Researcher: The target is a DUF982 domain-containing protein from Hyphomicrobiales.

Target sequence: MRRQQEGRKGHLTPEEQRRYRLAKRRIREFEPVPVVVAKRGAVEICRLDDAVILLIGKWPPAFATSAKRLTAISLCREALEGRIWPDIARKAFVSAAEEAGLLNTAPPTAGPQERA

Starting nanobody, numbered sequentially along the chain: EVQLVESGGGLVQPGGSLRLSCAASGRTSNIIFMAWYRQAPGKGRELVAGIIIGVGELYADSVKGRFTISRDNAKNTLYLQMNSLRPEDTAVYYCAALTRTLPGGSDSDAIFTSYWGQGTLVTVSS

Structure prediction before any mutation:
Amino acid sequence: MRRQQEGRKGHLTPEEQRRYRLAKRRIREFEPVPVVVAKRGAVEICRLDDAVILLIGKWPPAFATSAKRLTAISLCREALEGRIWPDIARKAFVSAAEEAGLLNTAPPTAGPQERA
Amino acid sequence: EVQLVESGGGLVQPGGSLRLSCAASGRTSNIIFMAWYRQAPGKGRELVAGIIIGVGELYADSVKGRFTISRDNAKNTLYLQMNSLRPEDTAVYYCAALTRTLPGGSDSDAIFTSYWGQGTLVTVSS
Repeated sequence: MRRQQEGRKGHLTPEEQRRYRLAKRRIREFEPVPVVVAKRGAVEICRLDDAVILLIGKWPPAFATSAKRLTAISLCREALEGRIWPDIARKAFVSAAEEAGLLNTAPPTAGPQERA
Repeated sequence: EVQLVESGGGLVQPGGSLRLSCAASGRTSNIIFMAWYRQAPGKGRELVAGIIIGVGELYADSVKGRFTISRDNAKNTLYLQMNSLRPEDTAVYYCAALTRTLPGGSDSDAIFTSYWGQGTLVTVSS
């Protein structure tokens, strides 16, 4: 594997400006995923780090060794490192959450809006 | 270890089509994600399309509706069908695979390794 460290240029080149615009899509955020979390109820997951916290810390034990859970963890980490789009990690997370019965198909309602 | 060999690049006119192939060999059962990247002259490498094994596919906005990524699991071959090609699609296209191994038997010990093919040139020129 060739290690490609981003070069330190000290200034924003055209390529760095392009990367900055891509990062403006909130490199740690993706389209909300509505889930039901034990003891918290319905929440929307919008951030890669929040998805990882749920995948690692609050996942149903019956699905702890699920290939989908493990893939979602891996791809969330890859996206946090900037190697893939957050939407790829989101898709893996949605698939894992669906398998585990965590997806909330109802729209958020009356309660305070939370972002976990 | 995983080896990736791309093929199918070439010269086409705008509006034409090409199909890229990427044959994967070695420990392919550890692959969790495969993708096509491209690098145009003087530009950085960018993700074009990816497949999450057992989950689904995603595309860059610039190729949505024109490119289709797919995988033949029996042959461990990744494809990129490129239709309605434009001069801005001119680039070297690289196949990539991400693997995960668990040498300690738990996900806290996971090792992630990226493998890359040699690249295949696609030129779209009128």

Modeller: All structures and outcomes here are computed predictions of the interface, with no experimental measurement behind them.

Researcher: The first design gives the binder leucine in place of Ile52 in CDR2 and tyrosine in place of Phe112 in CDR3. How does it compare with the start, our reference?

Modeller: The modelled interface deteriorates sharply. Ile52 rests against the target's Leu75, Ile88, Lys91 and Ala92, and Phe112 against its Ser74. The variant cannot be placed reliably, so there are no new contacts to compare, and either change could be responsible.

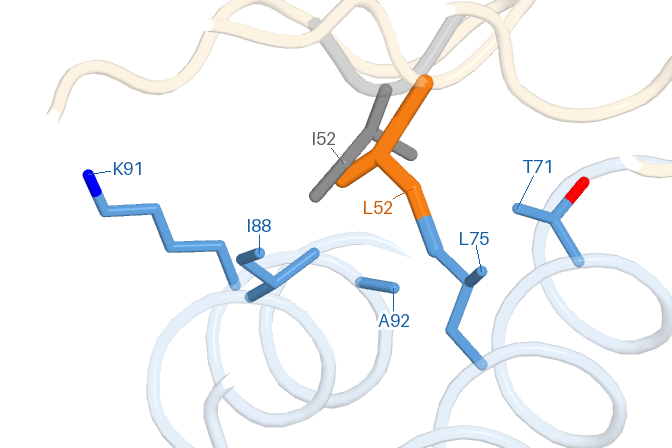
Leucine in place of Ile52, with the old side chain gray, the new one orange, and target residues including Leu75, Ile88 and Ala92 blue. Each close-up shows one of several predicted models, with close polar atoms joined by dashes; the text counts only contacts that most of the models share.

Researcher: What about serine in place of Leu58, in CDR2?

Modeller: It comes out far ahead in the prediction. Leucine lies against the target's Trp85, Asp87, Ile88 and Lys91. Serine still touches Trp85 and Ile88 but forms hydrogen bonds with Asp87 and Lys91, so a small hydroxyl group seems to suit these charged neighbours. Elsewhere, binder Arg100 loses its hydrogen bond to target Ser74. This design becomes the reference, and Ser58 is carried forward.

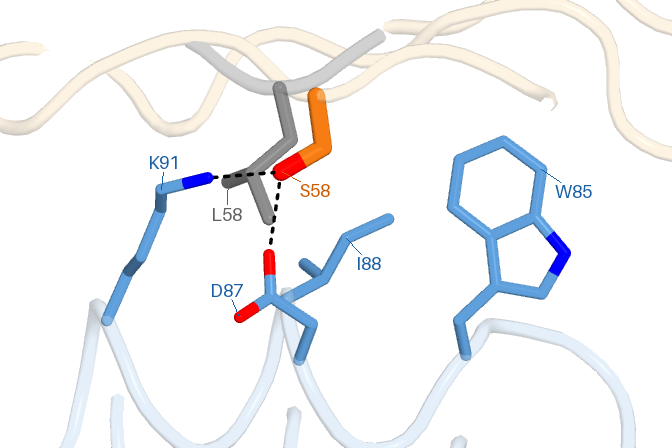
Serine in place of Leu58, with target Trp85, Asp87, Ile88 and Lys91.

Researcher: And lysine in place of Val55, in the same loop?

Modeller: That falls far behind in the prediction. Valine sits against Lys91 and Ser95 on a target helix, while the variant has no dependable pose. A positive charge beside the target's lysine may be repelled.

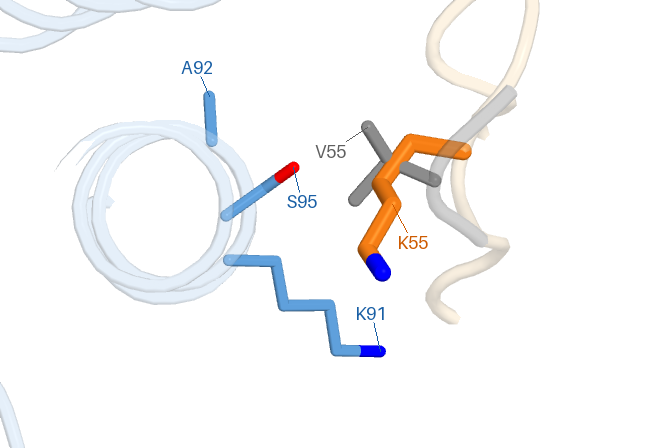
Lysine in place of Val55, near target Lys91, Ala92 and Ser95.

Researcher: How does tryptophan in place of Val55 fare?

Modeller: The modelled interface deteriorates greatly. Tryptophan keeps the contact with target Ser95 and reaches Lys68, Thr71 and Ala92, but leaves Lys91. Binder Ile52 also loses touch with target Ala92. The bulky ring probably disturbs a fit that compact valine allows.

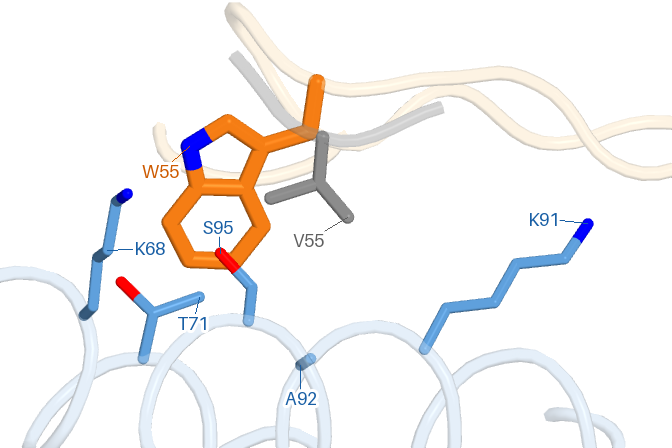
Tryptophan in place of Val55, among target Lys68, Thr71, Lys91, Ala92 and Ser95.

Researcher: What happens with asparagine in place of Tyr59, also in CDR2?

Modeller: The design comes out behind in the prediction. Both residues only graze the target's Trp85, so the contacts do not explain the difference.

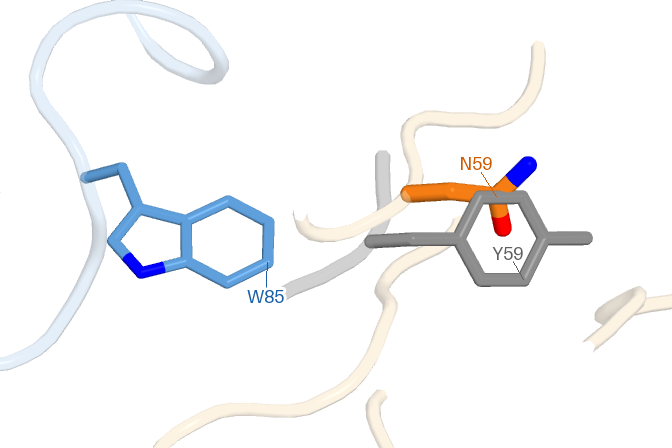
Asparagine in place of Tyr59, with target Trp85.

Researcher: Suppose CDR1 takes leucine in place of Ile32 and isoleucine in place of Phe33.

Modeller: There is a large deterioration in the modelled interface. Ile32 meets the target's Thr71, and Phe33 covers a hydrophobic patch formed by its Leu75, Ile84 and Ile88. No trustworthy arrangement emerges for the variant. Isoleucine may cover that patch less well than a broad ring, though the effects of the two changes cannot be separated.

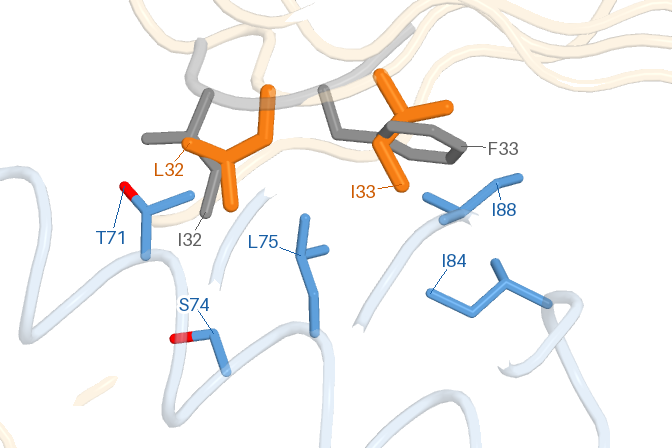
Leucine in place of Ile32 and isoleucine in place of Phe33, near target Thr71, Leu75, Ile84 and Ile88.

Researcher: What about histidine in place of Phe33 with isoleucine in place of Ser58?

Modeller: The prediction puts that pair far behind, and leaves its position on the target uncertain. Histidine brings polarity to the hydrophobic patch, while isoleucine lacks the hydroxyl for serine's hydrogen bonds to target Asp87 and Lys91. Either mismatch could account for the result.

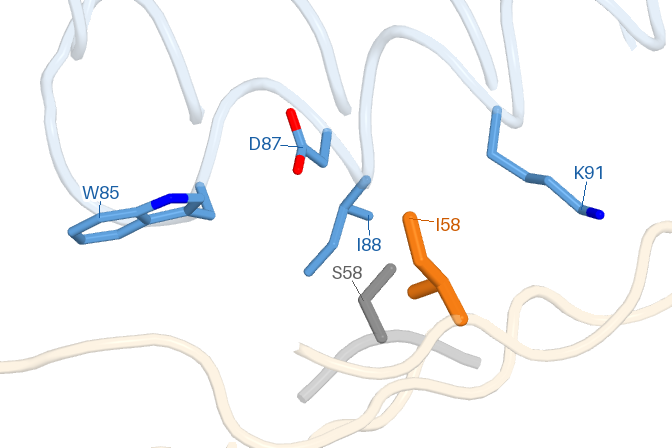
Isoleucine in place of Ser58, with target Trp85, Asp87, Ile88 and Lys91.

Researcher: And aspartate in place of Glu57 with arginine in place of Ser58, side by side in CDR2?

Modeller: The modelled interface deteriorates severely. Glu57 makes a backbone hydrogen bond to target Lys91, which aspartate here only brushes. Arginine lies against the target's Trp85, Asp87, Ile88 and Lys91, and a salt bridge to Asp87 replaces serine's hydrogen bonds. Pairing those charges apparently does not make up for what is lost around Lys91.

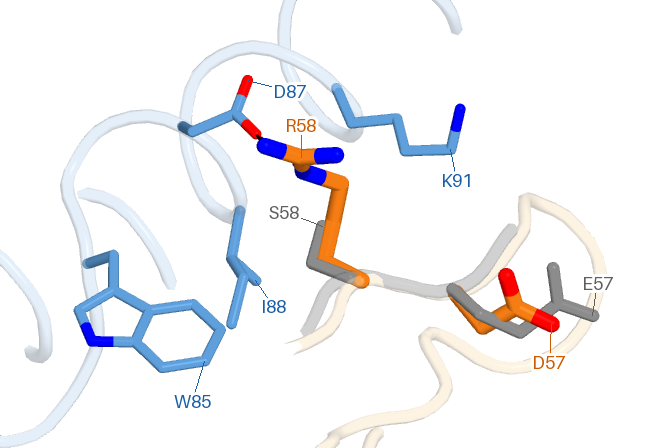
Aspartate in place of Glu57 and arginine in place of Ser58, with target Trp85, Asp87, Ile88 and Lys91.

Researcher: How about tyrosine in place of Ile52?

Modeller: It comes out far behind in the prediction. In the reference, isoleucine nestles among the target's helical residues Leu75, Ile88 and Ala92. The variant finds no convincing placement, perhaps because a large ring with a polar tip fits poorly in that nonpolar space.

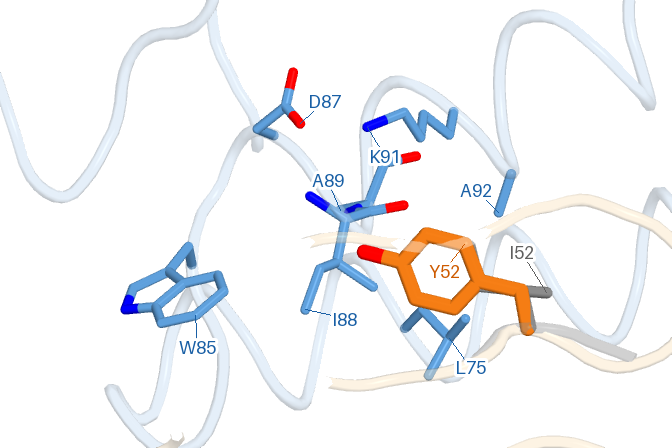
Tyrosine in place of Ile52, laid onto the earlier design's pose, with target residues including Leu75, Ile88 and Ala92.

Researcher: What does methionine in place of Tyr59 do?

Modeller: The modelled interface is essentially unchanged, and the reference keeps tyrosine. Both make only glancing contact with target Trp85. Since asparagine fares worse, the position may prefer a larger, less polar side chain, possibly for the nanobody's own structure.

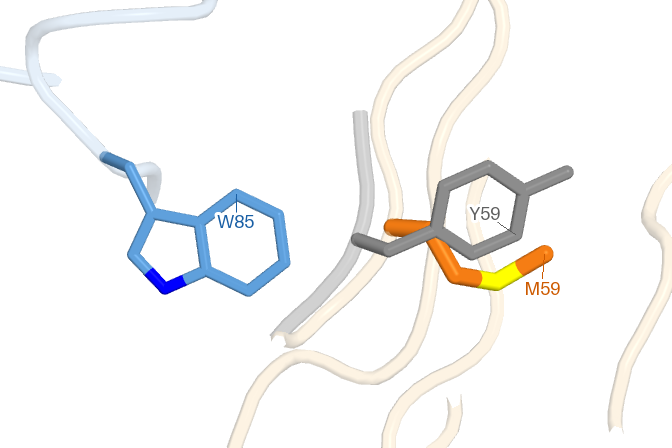
Methionine in place of Tyr59, with target Trp85.

Researcher: And glycine in place of Ser106, in CDR3?

Modeller: It comes out about level in the prediction and is not kept. Neither residue has a lasting contact with the target, which may be why removing the side chain matters little.

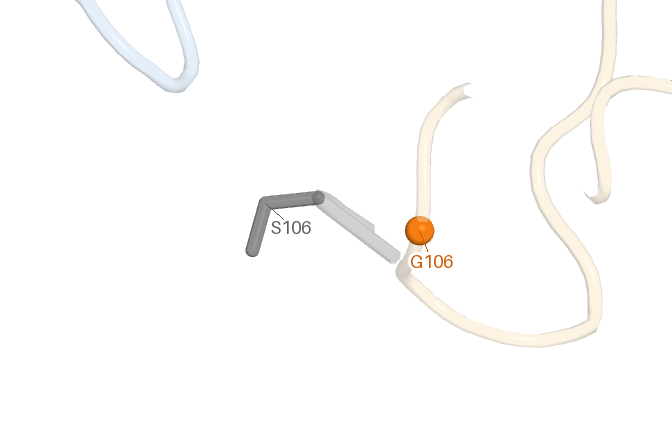
Glycine in place of Ser106, with the old binder laid onto the new pose and no target residue close enough to draw.

Researcher: What about aspartate in place of Glu57 on its own?

Modeller: The modelled interface holds steady, and the reference stays as it is. The hydrogen bond to target Lys91 comes from the binder's backbone and survives the shorter side chain. This points to Arg58, alone or in combination, as the trouble in the earlier pairing with aspartate.

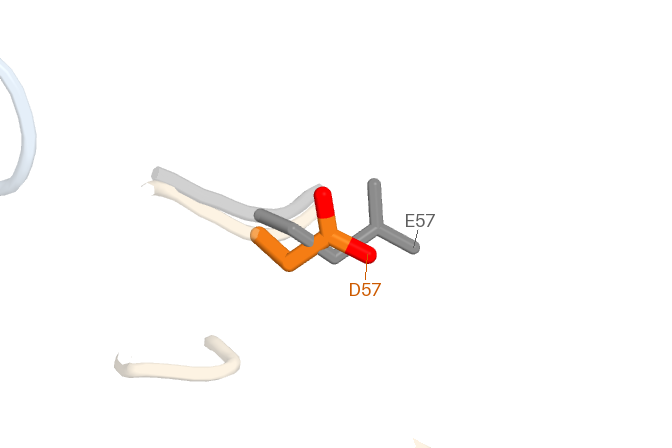
Aspartate in place of Glu57, with no target residue close enough to draw.

Researcher: Suppose the binder has threonine in place of Ile52 and arginine in place of Ser58.

Modeller: That design lands far behind in the prediction, without a reliable pose. Threonine offers less nonpolar surface to the target's Leu75, Ile88 and Ala92, and arginine may be too long for the spot where serine bonds to its Asp87 and Lys91. How much each change costs is unclear.

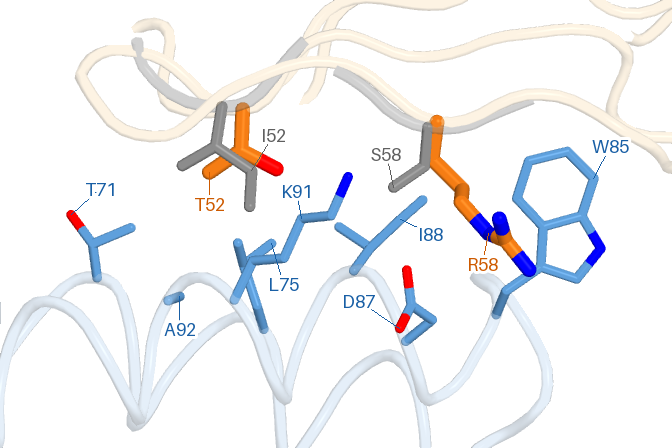
Threonine in place of Ile52 and arginine in place of Ser58, with target residues including Leu75, Asp87, Ile88 and Lys91.

Researcher: How does methionine in place of Tyr59 fare alongside proline in place of Leu98, in CDR3?

Modeller: The modelled interface deteriorates. Leu98 leans on the target's Glu78, which proline scarcely reaches, although binder Ile32 gains a contact with target Leu75. Position 59 still only skims target Trp85. Methionine alone is neutral, so proline is the likely cause, through lost packing or its constrained backbone.

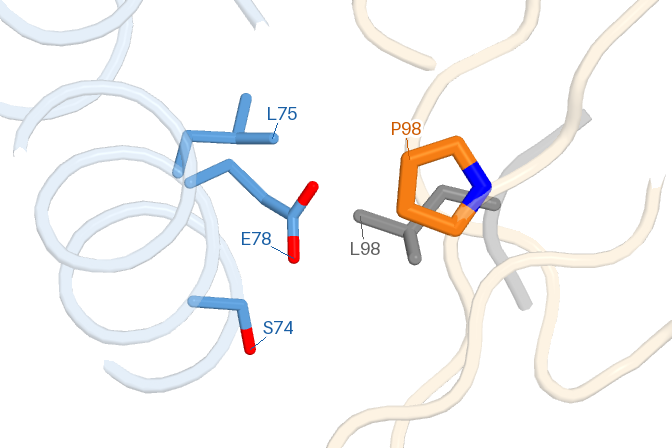
Proline in place of Leu98, near target Ser74, Leu75 and Glu78.

Researcher: What about isoleucine in place of Ser58 with arginine in place of Tyr59?

Modeller: In the prediction, it trails far behind the reference. Its placement is too uncertain to read contacts from. Isoleucine cannot supply serine's hydrogen bonds to target Asp87 and Lys91, and arginine adds a charge where tyrosine hardly meets target Trp85. Both designs containing Ile58 fare badly, but neither isolates it.

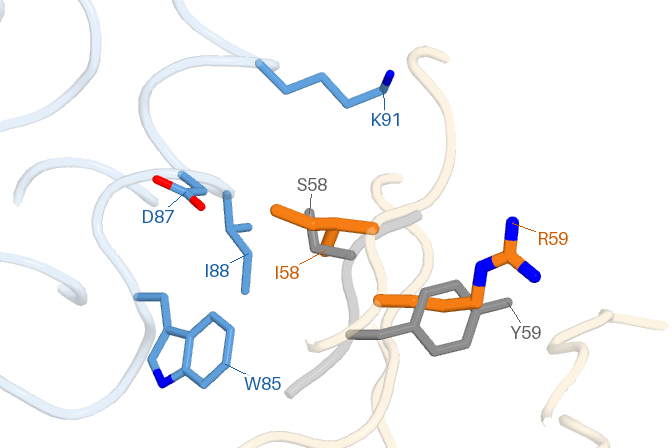
Isoleucine in place of Ser58 and arginine in place of Tyr59, with target Trp85, Asp87, Ile88 and Lys91.

Researcher: And alanine in place of Glu57 with arginine in place of Leu98?

Modeller: The modelled interface improves, and both changes enter the reference. Alanine keeps the backbone hydrogen bond to target Lys91. Arginine rests against target Glu78 as leucine does, adding a salt bridge to it and a hydrogen bond to target Ser74. Binder Phe112 also gains contact with target Leu70. A long, positive side chain plausibly suits this polar, acidic stretch of helix, though neither change is assessed alone.

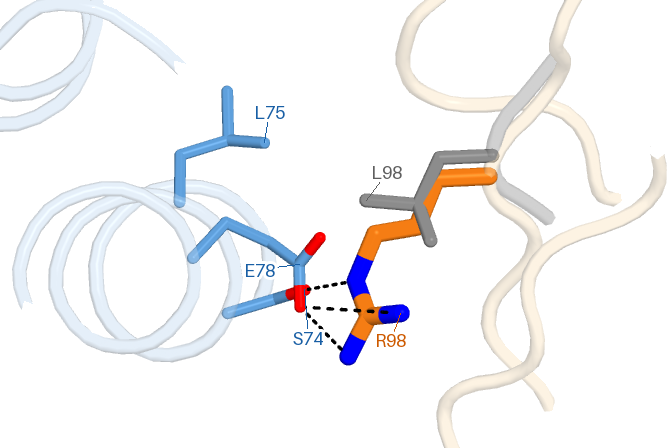
Arginine in place of Leu98, near target Ser74, Leu75 and Glu78.

Researcher: Which design is best overall?

Modeller: The one with alanine in place of Glu57, serine in place of Leu58 and arginine in place of Leu98. It comes out far ahead of the start in the prediction, and its interface is modelled with confidence.

Its sequence is: EVQLVESGGGLVQPGGSLRLSCAASGRTSNIIFMAWYRQAPGKGRELVAGIIIGVGASYADSVKGRFTISRDNAKNTLYLQMNSLRPEDTAVYYCAARTRTLPGGSDSDAIFTSYWGQGTLVTVSS

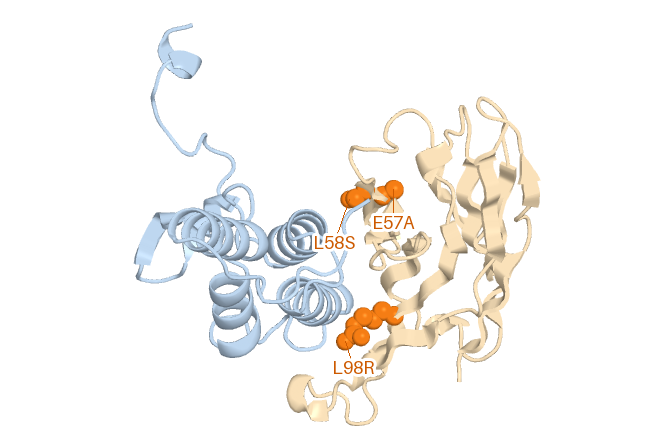
The whole final complex, with the target pale blue, the binder pale orange, and the changed side chains of Ala57, Ser58 and Arg98 as orange spheres.

Researcher: So what does this target want from a binder?

Modeller: The predictions favor a hydrophobic centre, with the binder's aromatic Phe33 and branched Ile52 over the target's Leu75 and Ile88. Nearby, Ile32 meets target Thr71, and compact Val55 meets target Lys91 and Ser95. The framework takes part too, with Leu47 and Ala60 against the target's loop residue Trp85, and Tyr37 hydrogen bonded to the backbone of its Arg83.

Around that centre, they favor matched polar partners. Position 58 suits a small hydroxyl side chain, which in the final design keeps its hydrogen bond to target Lys91, though not the one to Asp87. Position 57 bonds through its backbone and appears more tolerant. In CDR3, Arg98 pairs with target Glu78 and Asp107 with target Arg69, while Arg100 and Phe112 rest on target Leu70.

The predictions argue against tyrosine at binder position 52, lysine or tryptophan at 55, asparagine at 59, larger side chains at 58 and probably proline at 98. Every design that alters Phe33 or Ile52 falls far behind, though mostly with a second change present, so keeping both is the safer choice for predicted binding.